Biochemist: The target is Netrin receptor DCC-like, from Amniota. The site is a stretch of strands and loops where hydrophobic side chains lie among charges and exposed backbone. How does a helical minibinder cover the greasy parts while satisfying polar groups that would otherwise bond to water?

The target sequence is: MNLKREMNRSKYNSYMQVPGPVENLRAVSTSPTSILITWEPPAYANGPVQGYRLYCTEVATGKEQNIEVDGLSYKLEGLKKFTEYTLRFLAYNRYGPGVSSEDLTVRTLSDVPSVMPQNVSLEVVNSK

The 88-residue starting binder is: SSPEERRRVIRKLLRQVRKLRKAFGDEASPALLAMLRRQAKVLLKHLYRRLNPEHYRRDERRAYRQIDRARSIQEVLDLLERMVSAFQ

The predicted pose of the binder on its target:
Amino acid sequence: MNLKREMNRSKYNSYMQVPGPVENLRAVSTSPTSILITWEPPAYANGPVQGYRLYCTEVATGKEQNIEVDGLSYKLEGLKKFTEYTLRFLAYNRYGPGVSSEDLTVRTLSDVPSVMPQNVSLEVVNSK
Amino acid sequence: SSPEERRRVIRKLLRQVRKLRKAFGDEASPALLAMLRRQAKVLLKHLYRRLNPEHYRRDERRAYRQIDRARSIQEVLDLLERMVSAFQ
């Protein structure tokens, strides 16, 4: 771990007392209208994590929604088919929202019987 | 930890298993199975770290091998539930 980055993370955690970023955020389209999201708790939470907040933005329109979730996974449903969404994810505690994840972009599957190949991707967010 | 804390942790982890079951549902694909195996191992890491911190390494590795040998999403979920329940 880089010494400069380690010092900066420690300083902000002590000062702000909010959680660090979640670990290993992944997302995959499981149907034309759904995305499955998985994550791990932050390495540094500064007290109990009360929950997580998912921000989902439809790329073409900029329309954003947010959802509070818990656990280690969530299936986001009701999405448009063959549509790009950008996901952003954070933990929160009693002091407020923590450090946000990097953006993760996923496209939902197309409806069948499409002649186009399905493009399903699994992306890992973060370097440690 | 107290018996009350232990019961609380186990109940919380079983709820997480239920949420994994809902999220992964009836879907069947190699990619989803691999993804679930990773999440199962995260949950097992928390289980053993919290409830058996002095002697967890061999049991954790054995549990991971069982998860890796499971052939379906339902088998992973059933194994995970059994492993968490065994700490009750």
């Amino acid at each position: 771990m880089n010494l400069k980055r380690e010092m900066n993370r420690s300083k902000y955690n002590s000062y702000m007392q909010v959680p660090g970023p979640v670990e290993n955020l992944r997302a995959v389209s499981t149907s034309p209208t759904s995305i499955l999201i998985t994550w791990e708790p932050p390495a540094y939470a500064n007290g109990p994590v009360q929950g997580y907040r998912l921000y989902c933005t439809e790329v073409a329109t900029g329309k954003e929604q947010n959802i509070e979730v818990d656990g280690l996974s969530y299936k986001l449903e009701g999405l448009k088919k063959f549509t790009e969404y950008t996901l952003r994810f954070l933990a929160y505690n009693r002091y407020g929202p923590g450090v946000s994840s990097e953006d993760l972009t996923v496209r939902t599957l197309s409806d069948v019987p499409s002649v186009m190949p399905q493009n399903v991707s699994l992306e890992v967010v973060n370097s440690k | 930890s107290s018996p009350e804390e232990r019961r609380r942790v186990i109940r919380k982890l079983l709820r997480q298993v239920r949420k994994l079951r809902k999220a992964f549902g009836d879907e069947a694909s190699p990619a989803l199975l691999a993804m679930l195996r990773r999440q199962a191992k995260v949950l097992l890491k928390h289980l053993y770290r919290r409830l058996n911190p002095e002697h967890y390494r061999r049991d954790e590795r054995r549990a991971y091998r069982q998860i890796d040998r499971a052939r379906s999403i339902q088998e992973v979920l059933d194994l995970l539930e059994r492993m968490v329940s065994a700490f009750q």

Structural biologist: We can take it one substitution at a time, comparing each candidate with the parent sequence, meaning the best design up to that point. All structures and outcomes here are computed predictions, with no binding measurements behind them.

Biochemist: What does Leu20Phe do in the binder's first helix?

Structural biologist: It is predicted to improve binding and is carried forward. Leucine only grazes target Ser73, whereas phenylalanine rests against both Leu72 and Ser73. Binder Gln16 also gains contact with target Leu72 and a hydrogen bond to its backbone. The ring probably fills spare room and settles the helix against the target.

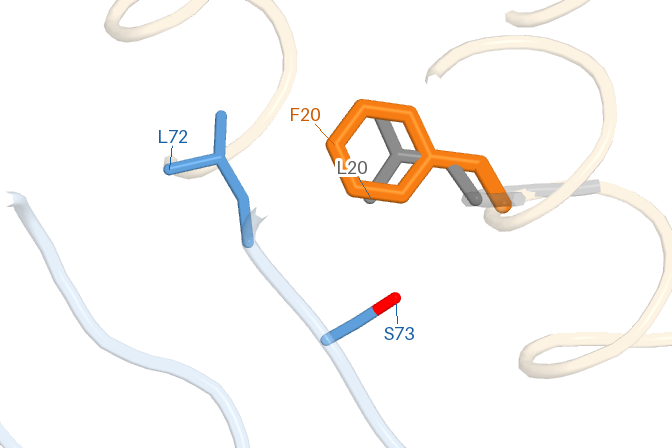
Leu20Phe, with the old side chain in gray, the new one in orange, and target Leu72 and Ser73 in blue. Each close-up shows one of several predicted models, with close polar atoms joined by dashes; only those that persist from model to model count as bonds in the text.

Biochemist: And Gln39Met, in the second helix?

Structural biologist: That comes out far behind in the prediction. Glutamine lies against target Thr38 and hydrogen-bonds to the backbone of Trp39 and Leu72. With methionine, the binder cannot be placed reliably. Methionine has similar reach but no amide, so losing those bonds is the likely cause.

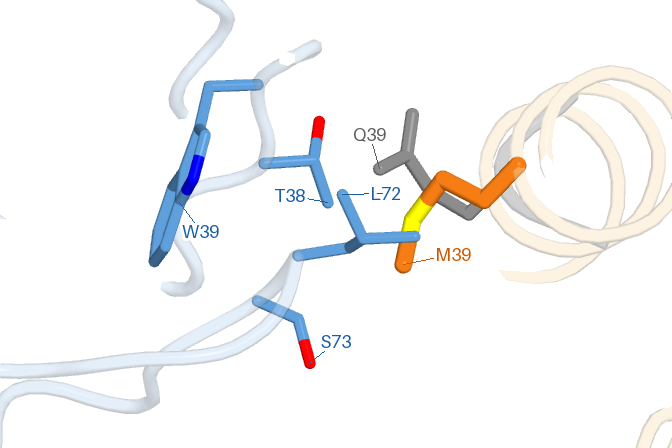
Gln39Met, overlaid on the parent's pose, with target Thr38, Trp39, Leu72 and Ser73.

Biochemist: What about Lys22Ala in the first helix?

Structural biologist: It is predicted to be very harmful, so lysine stays. Lysine only brushes target Lys75, and alanine makes no consistent contact. The contacts don't explain so large a loss.

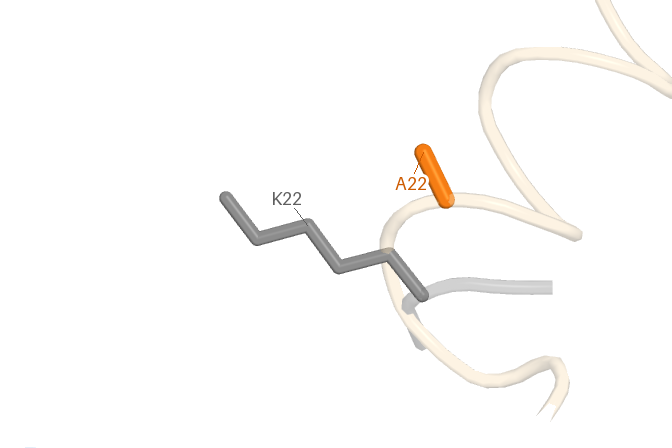
Lys22Ala, with no target residue close enough to be drawn.

Biochemist: How does Ala31Ile fare in the second helix?

Structural biologist: It is predicted to impair binding severely. Alanine makes marginal contact with target Pro117, and the isoleucine candidate has no dependable binding geometry. A side chain branched at its beta carbon may fit poorly in this part of the helix.

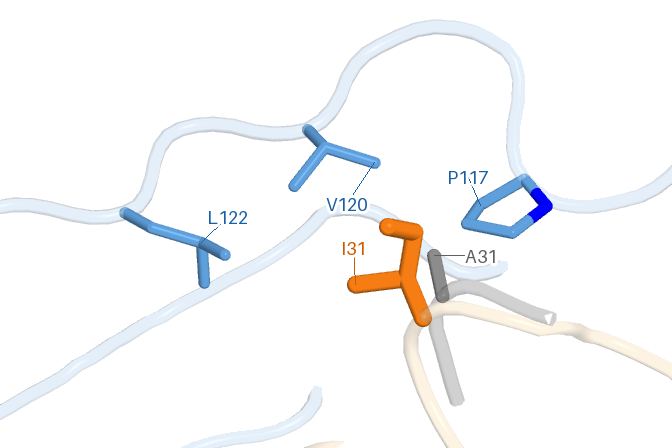
Ala31Ile, overlaid on the parent's pose, with target Pro117, Val120 and Leu122.

Biochemist: Further along that helix, what happens with Val42Ile?

Structural biologist: The prediction puts it far behind the parent sequence. Valine nestles against target Glu40 and Leu72, while isoleucine leaves the binder's position uncertain. Only a methylene group is added, which suggests a tight space.

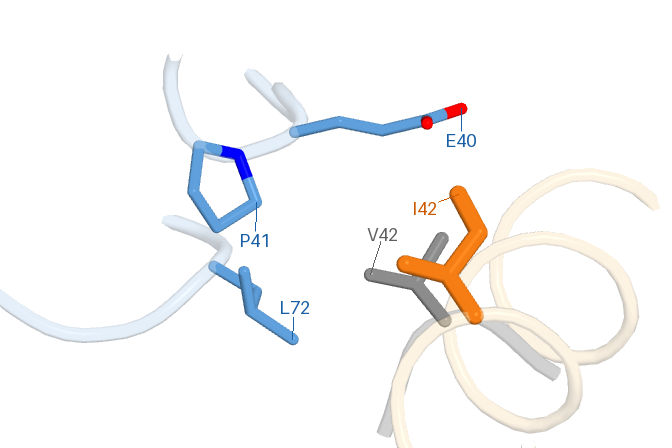
Val42Ile, overlaid on the parent's pose, with target Glu40, Pro41 and Leu72.

Biochemist: And Lys45Thr, also in the second helix?

Structural biologist: This is predicted to be strongly harmful. Lysine just reaches target Glu40, and with threonine no convincing complex emerges. Losing a positive charge near that acid could matter, as could threonine's lower helix propensity, but so faint a contact cannot settle it.

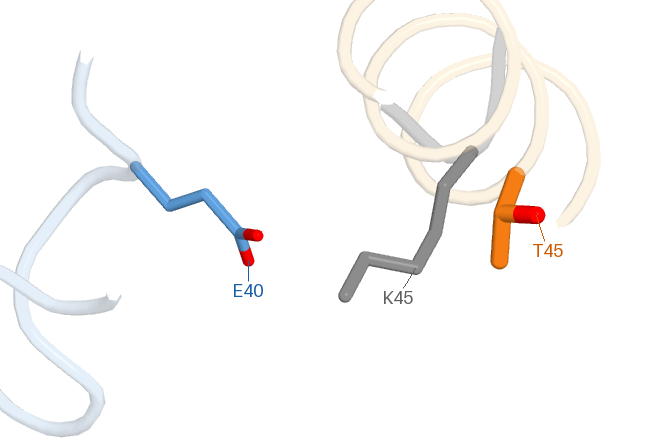
Lys45Thr, overlaid on the parent's pose, with target Glu40.

Biochemist: What does Val42Glu do?

Structural biologist: It is predicted to impair binding greatly, so valine remains. The fit against target Glu40 and Leu72 gives way to an unreliable placement. Glutamate would bring negative charge beside another acid, and, like isoleucine, it may simply be too large.

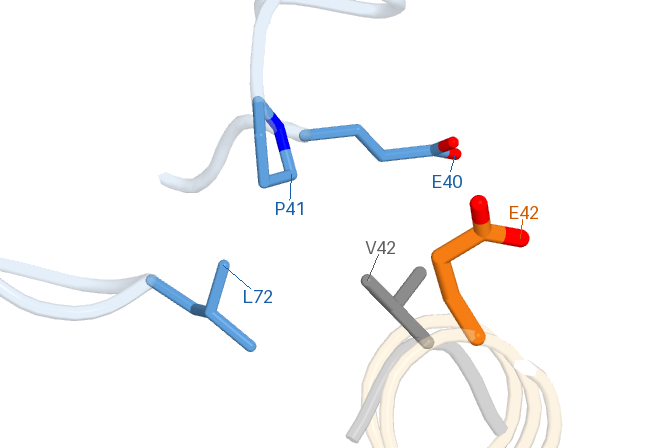
Val42Glu, overlaid on the parent's pose, with target Glu40, Pro41 and Leu72.

Biochemist: How about Gln39Ser?

Structural biologist: It comes out far behind in the prediction, with no well-defined docking. Serine can form hydrogen bonds, but is probably too short to bridge the backbone of target Trp39 and Leu72. Taken with methionine, this suggests the position needs both reach and polarity.

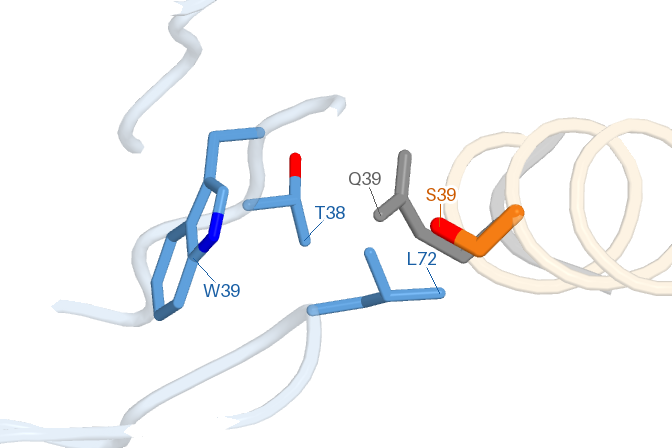
Gln39Ser, overlaid on the parent's pose, with target Thr38, Trp39 and Leu72.

Biochemist: What is the outcome for Ala31Glu?

Structural biologist: It is predicted to be helpful and joins Phe20 in the parent sequence. Where alanine skims target Pro117, glutamate lies against target Val28. Its methylene groups may supply that contact while the charged tip stays in water. Unlike isoleucine, it adds reach without branching near the backbone.

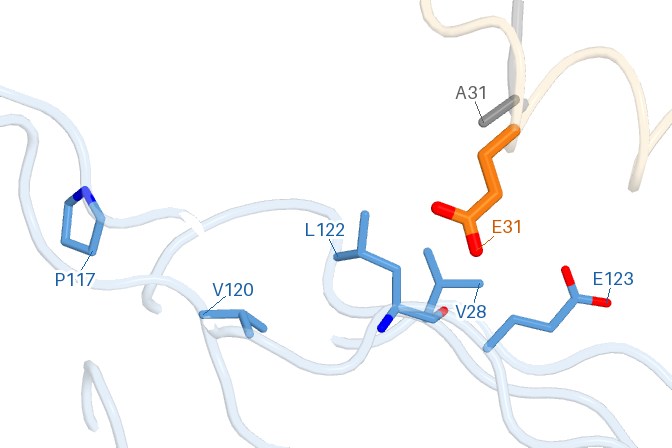
Ala31Glu, with target Val28, Pro117, Val120, Leu122 and Glu123.

Biochemist: A helical turn along, what about Met35Leu?

Structural biologist: That candidate falls far behind in the prediction and is dropped. Methionine spans target Val28, Leu36 and Thr38, whereas leucine yields no trustworthy arrangement. Both are hydrophobic, so shape probably matters: a flexible, unbranched chain can follow a surface that a forked one cannot.

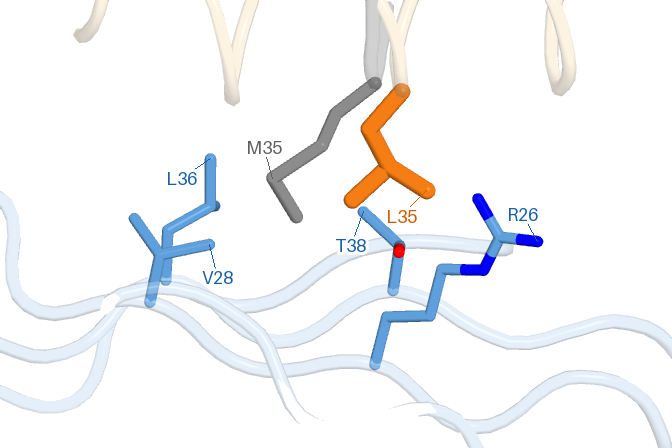
Met35Leu, overlaid on the parent's pose, with target Arg26, Val28, Leu36 and Thr38.

Biochemist: And Leu32Val in the same helix?

Structural biologist: It comes out ahead in the prediction and is kept. Leucine presses on target Thr30, while valine only lightly meets Val28, Thr30 and Leu36. Meanwhile Glu27, in the binder's loop, gains contact with target Thr30 and a salt bridge to Lys75. The smaller residue may help by letting that loop approach.

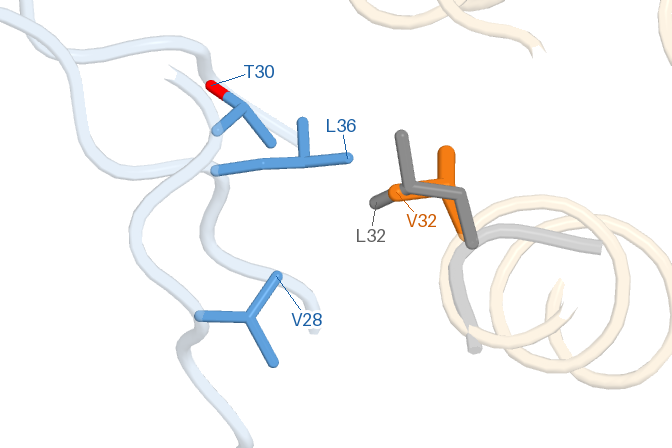
Leu32Val, with target Val28, Thr30 and Leu36.

Biochemist: Back in the first helix, what does Phe20Trp do?

Structural biologist: It is predicted to be very harmful, so phenylalanine stays. The phenyl ring sits on target Leu72 and Ser73, but tryptophan leaves the complex poorly defined. I infer a size optimum, with leucine underfilling the space and tryptophan exceeding it.

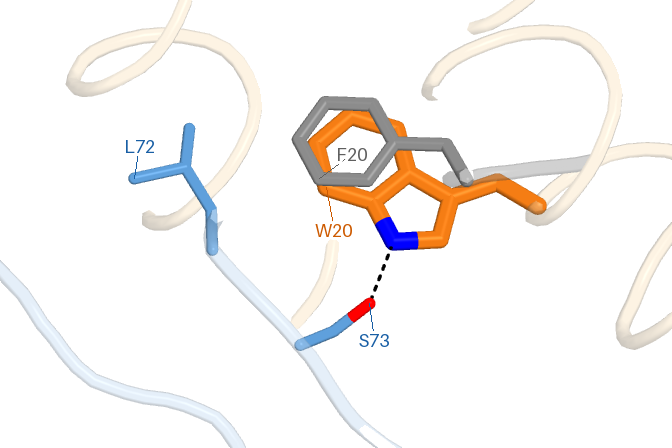
Phe20Trp, with target Leu72 and Ser73.

Biochemist: What about Ala23Asp, a turn further on?

Structural biologist: It is predicted to improve binding and enters the parent sequence. Alanine has only glancing contact with target Leu36, Ser73 and Lys75. Aspartate lies along Ser73, Tyr74 and Lys75, hydrogen-bonding to Ser73 and the Tyr74 backbone. Binder Lys19 also trades its salt bridge with target Asp70 for a hydrogen bond to the Ser73 backbone. The new bonds along this strand seem to outweigh that loss.

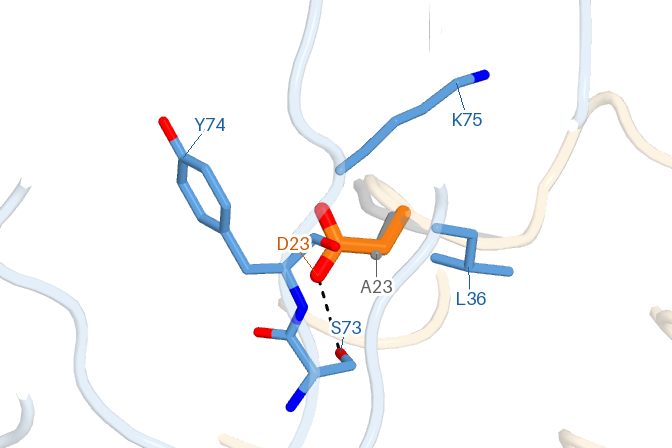
Ala23Asp, with target Leu36, Ser73, Tyr74 and Lys75.

Biochemist: How does Leu43Phe fare in the second helix?

Structural biologist: It is predicted to be harmless but brings no clear gain, so leucine stays. Either side chain merely grazes target Leu72. Binder Asp23 gains a hydrogen bond to the target's Lys75 backbone, and binder Phe24 meets target Ser73, so added contacts need not mean a better design.

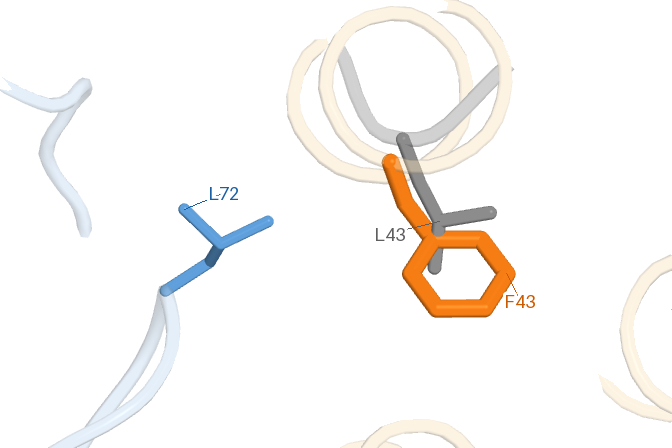
Leu43Phe, with target Leu72.

Biochemist: And Gln16Met in the first helix?

Structural biologist: It comes out about level in the prediction and is not adopted. Methionine preserves the contact with target Gly71 and Leu72 but loses the hydrogen bond to the Leu72 backbone. That bond may contribute little, or hydrophobic contact may compensate.

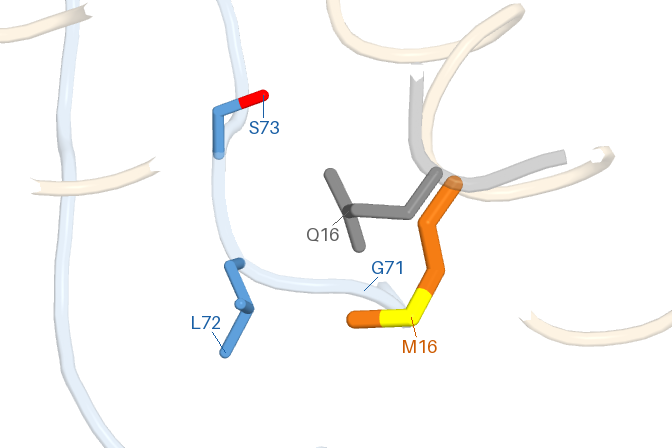
Gln16Met, with target Gly71, Leu72 and Ser73.

Biochemist: What happens with Gln16Leu?

Structural biologist: Predicted binding is essentially unchanged, and the parent sequence stands. Leucine also covers target Gly71 and Leu72 without the hydrogen bond, while binder Glu27 loses contact with target Thr30. The amide appears dispensable here, in contrast to that of binder Gln39.

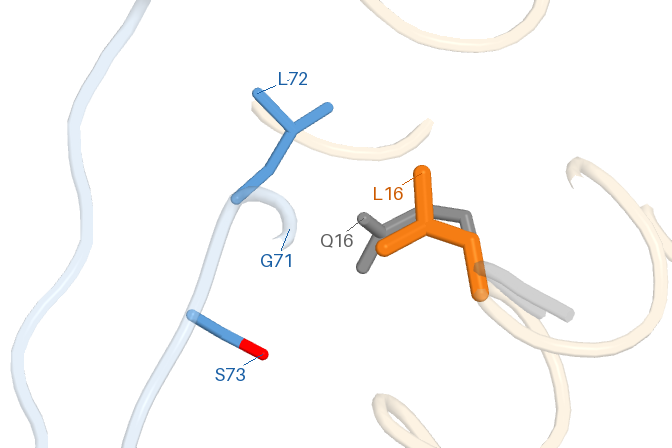
Gln16Leu, with target Gly71, Leu72 and Ser73.

Biochemist: Which design is best overall?

Structural biologist: The one combining Leu20Phe, Ala23Asp, Ala31Glu and Leu32Val. It comes out far ahead of the start in the prediction, with a confidently modelled interface.

Its sequence is: SSPEERRRVIRKLLRQVRKFRKDFGDEASPEVLAMLRRQAKVLLKHLYRRLNPEHYRRDERRAYRQIDRARSIQEVLDLLERMVSAFQ

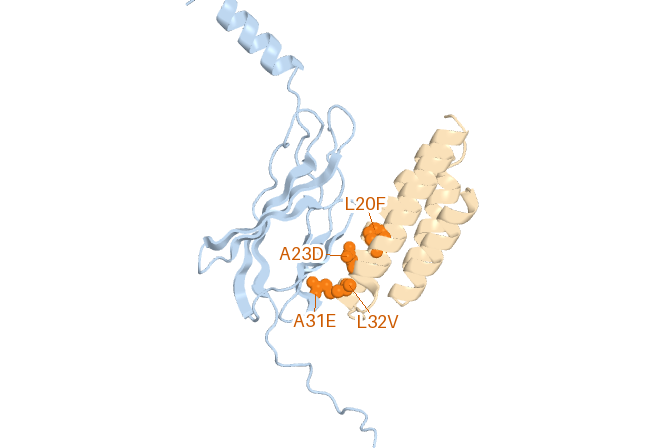
The whole final complex, with the target in pale blue, the binder in pale orange, and side chains that differ from the start as orange spheres.

Biochemist: So what does this target want from a binder?

Structural biologist: The predictions favor closely sized hydrophobic side chains beside polar groups that reach the target's backbone. On the binder's first helix, that means Phe20 against target Leu72 and Ser73, and Asp23 bonding to target Ser73 and Tyr74. On the second, it means the amide of Gln39 bridging target Trp39 and Leu72, flexible Met35 across target Val28, Leu36 and Thr38, and compact Val42 beside target Glu40 and Leu72.

Nearby, glutamate is favored at binder position 31 and valine at 32. Position 16 accepts glutamine, methionine or leucine, and 43 accepts leucine or phenylalanine.

The predictions disfavor tryptophan at 20, isoleucine at 31, leucine at 35, methionine or serine at 39, and isoleucine or glutamate at 42. They also favor keeping binder Lys22 and Lys45, however slight their contacts look.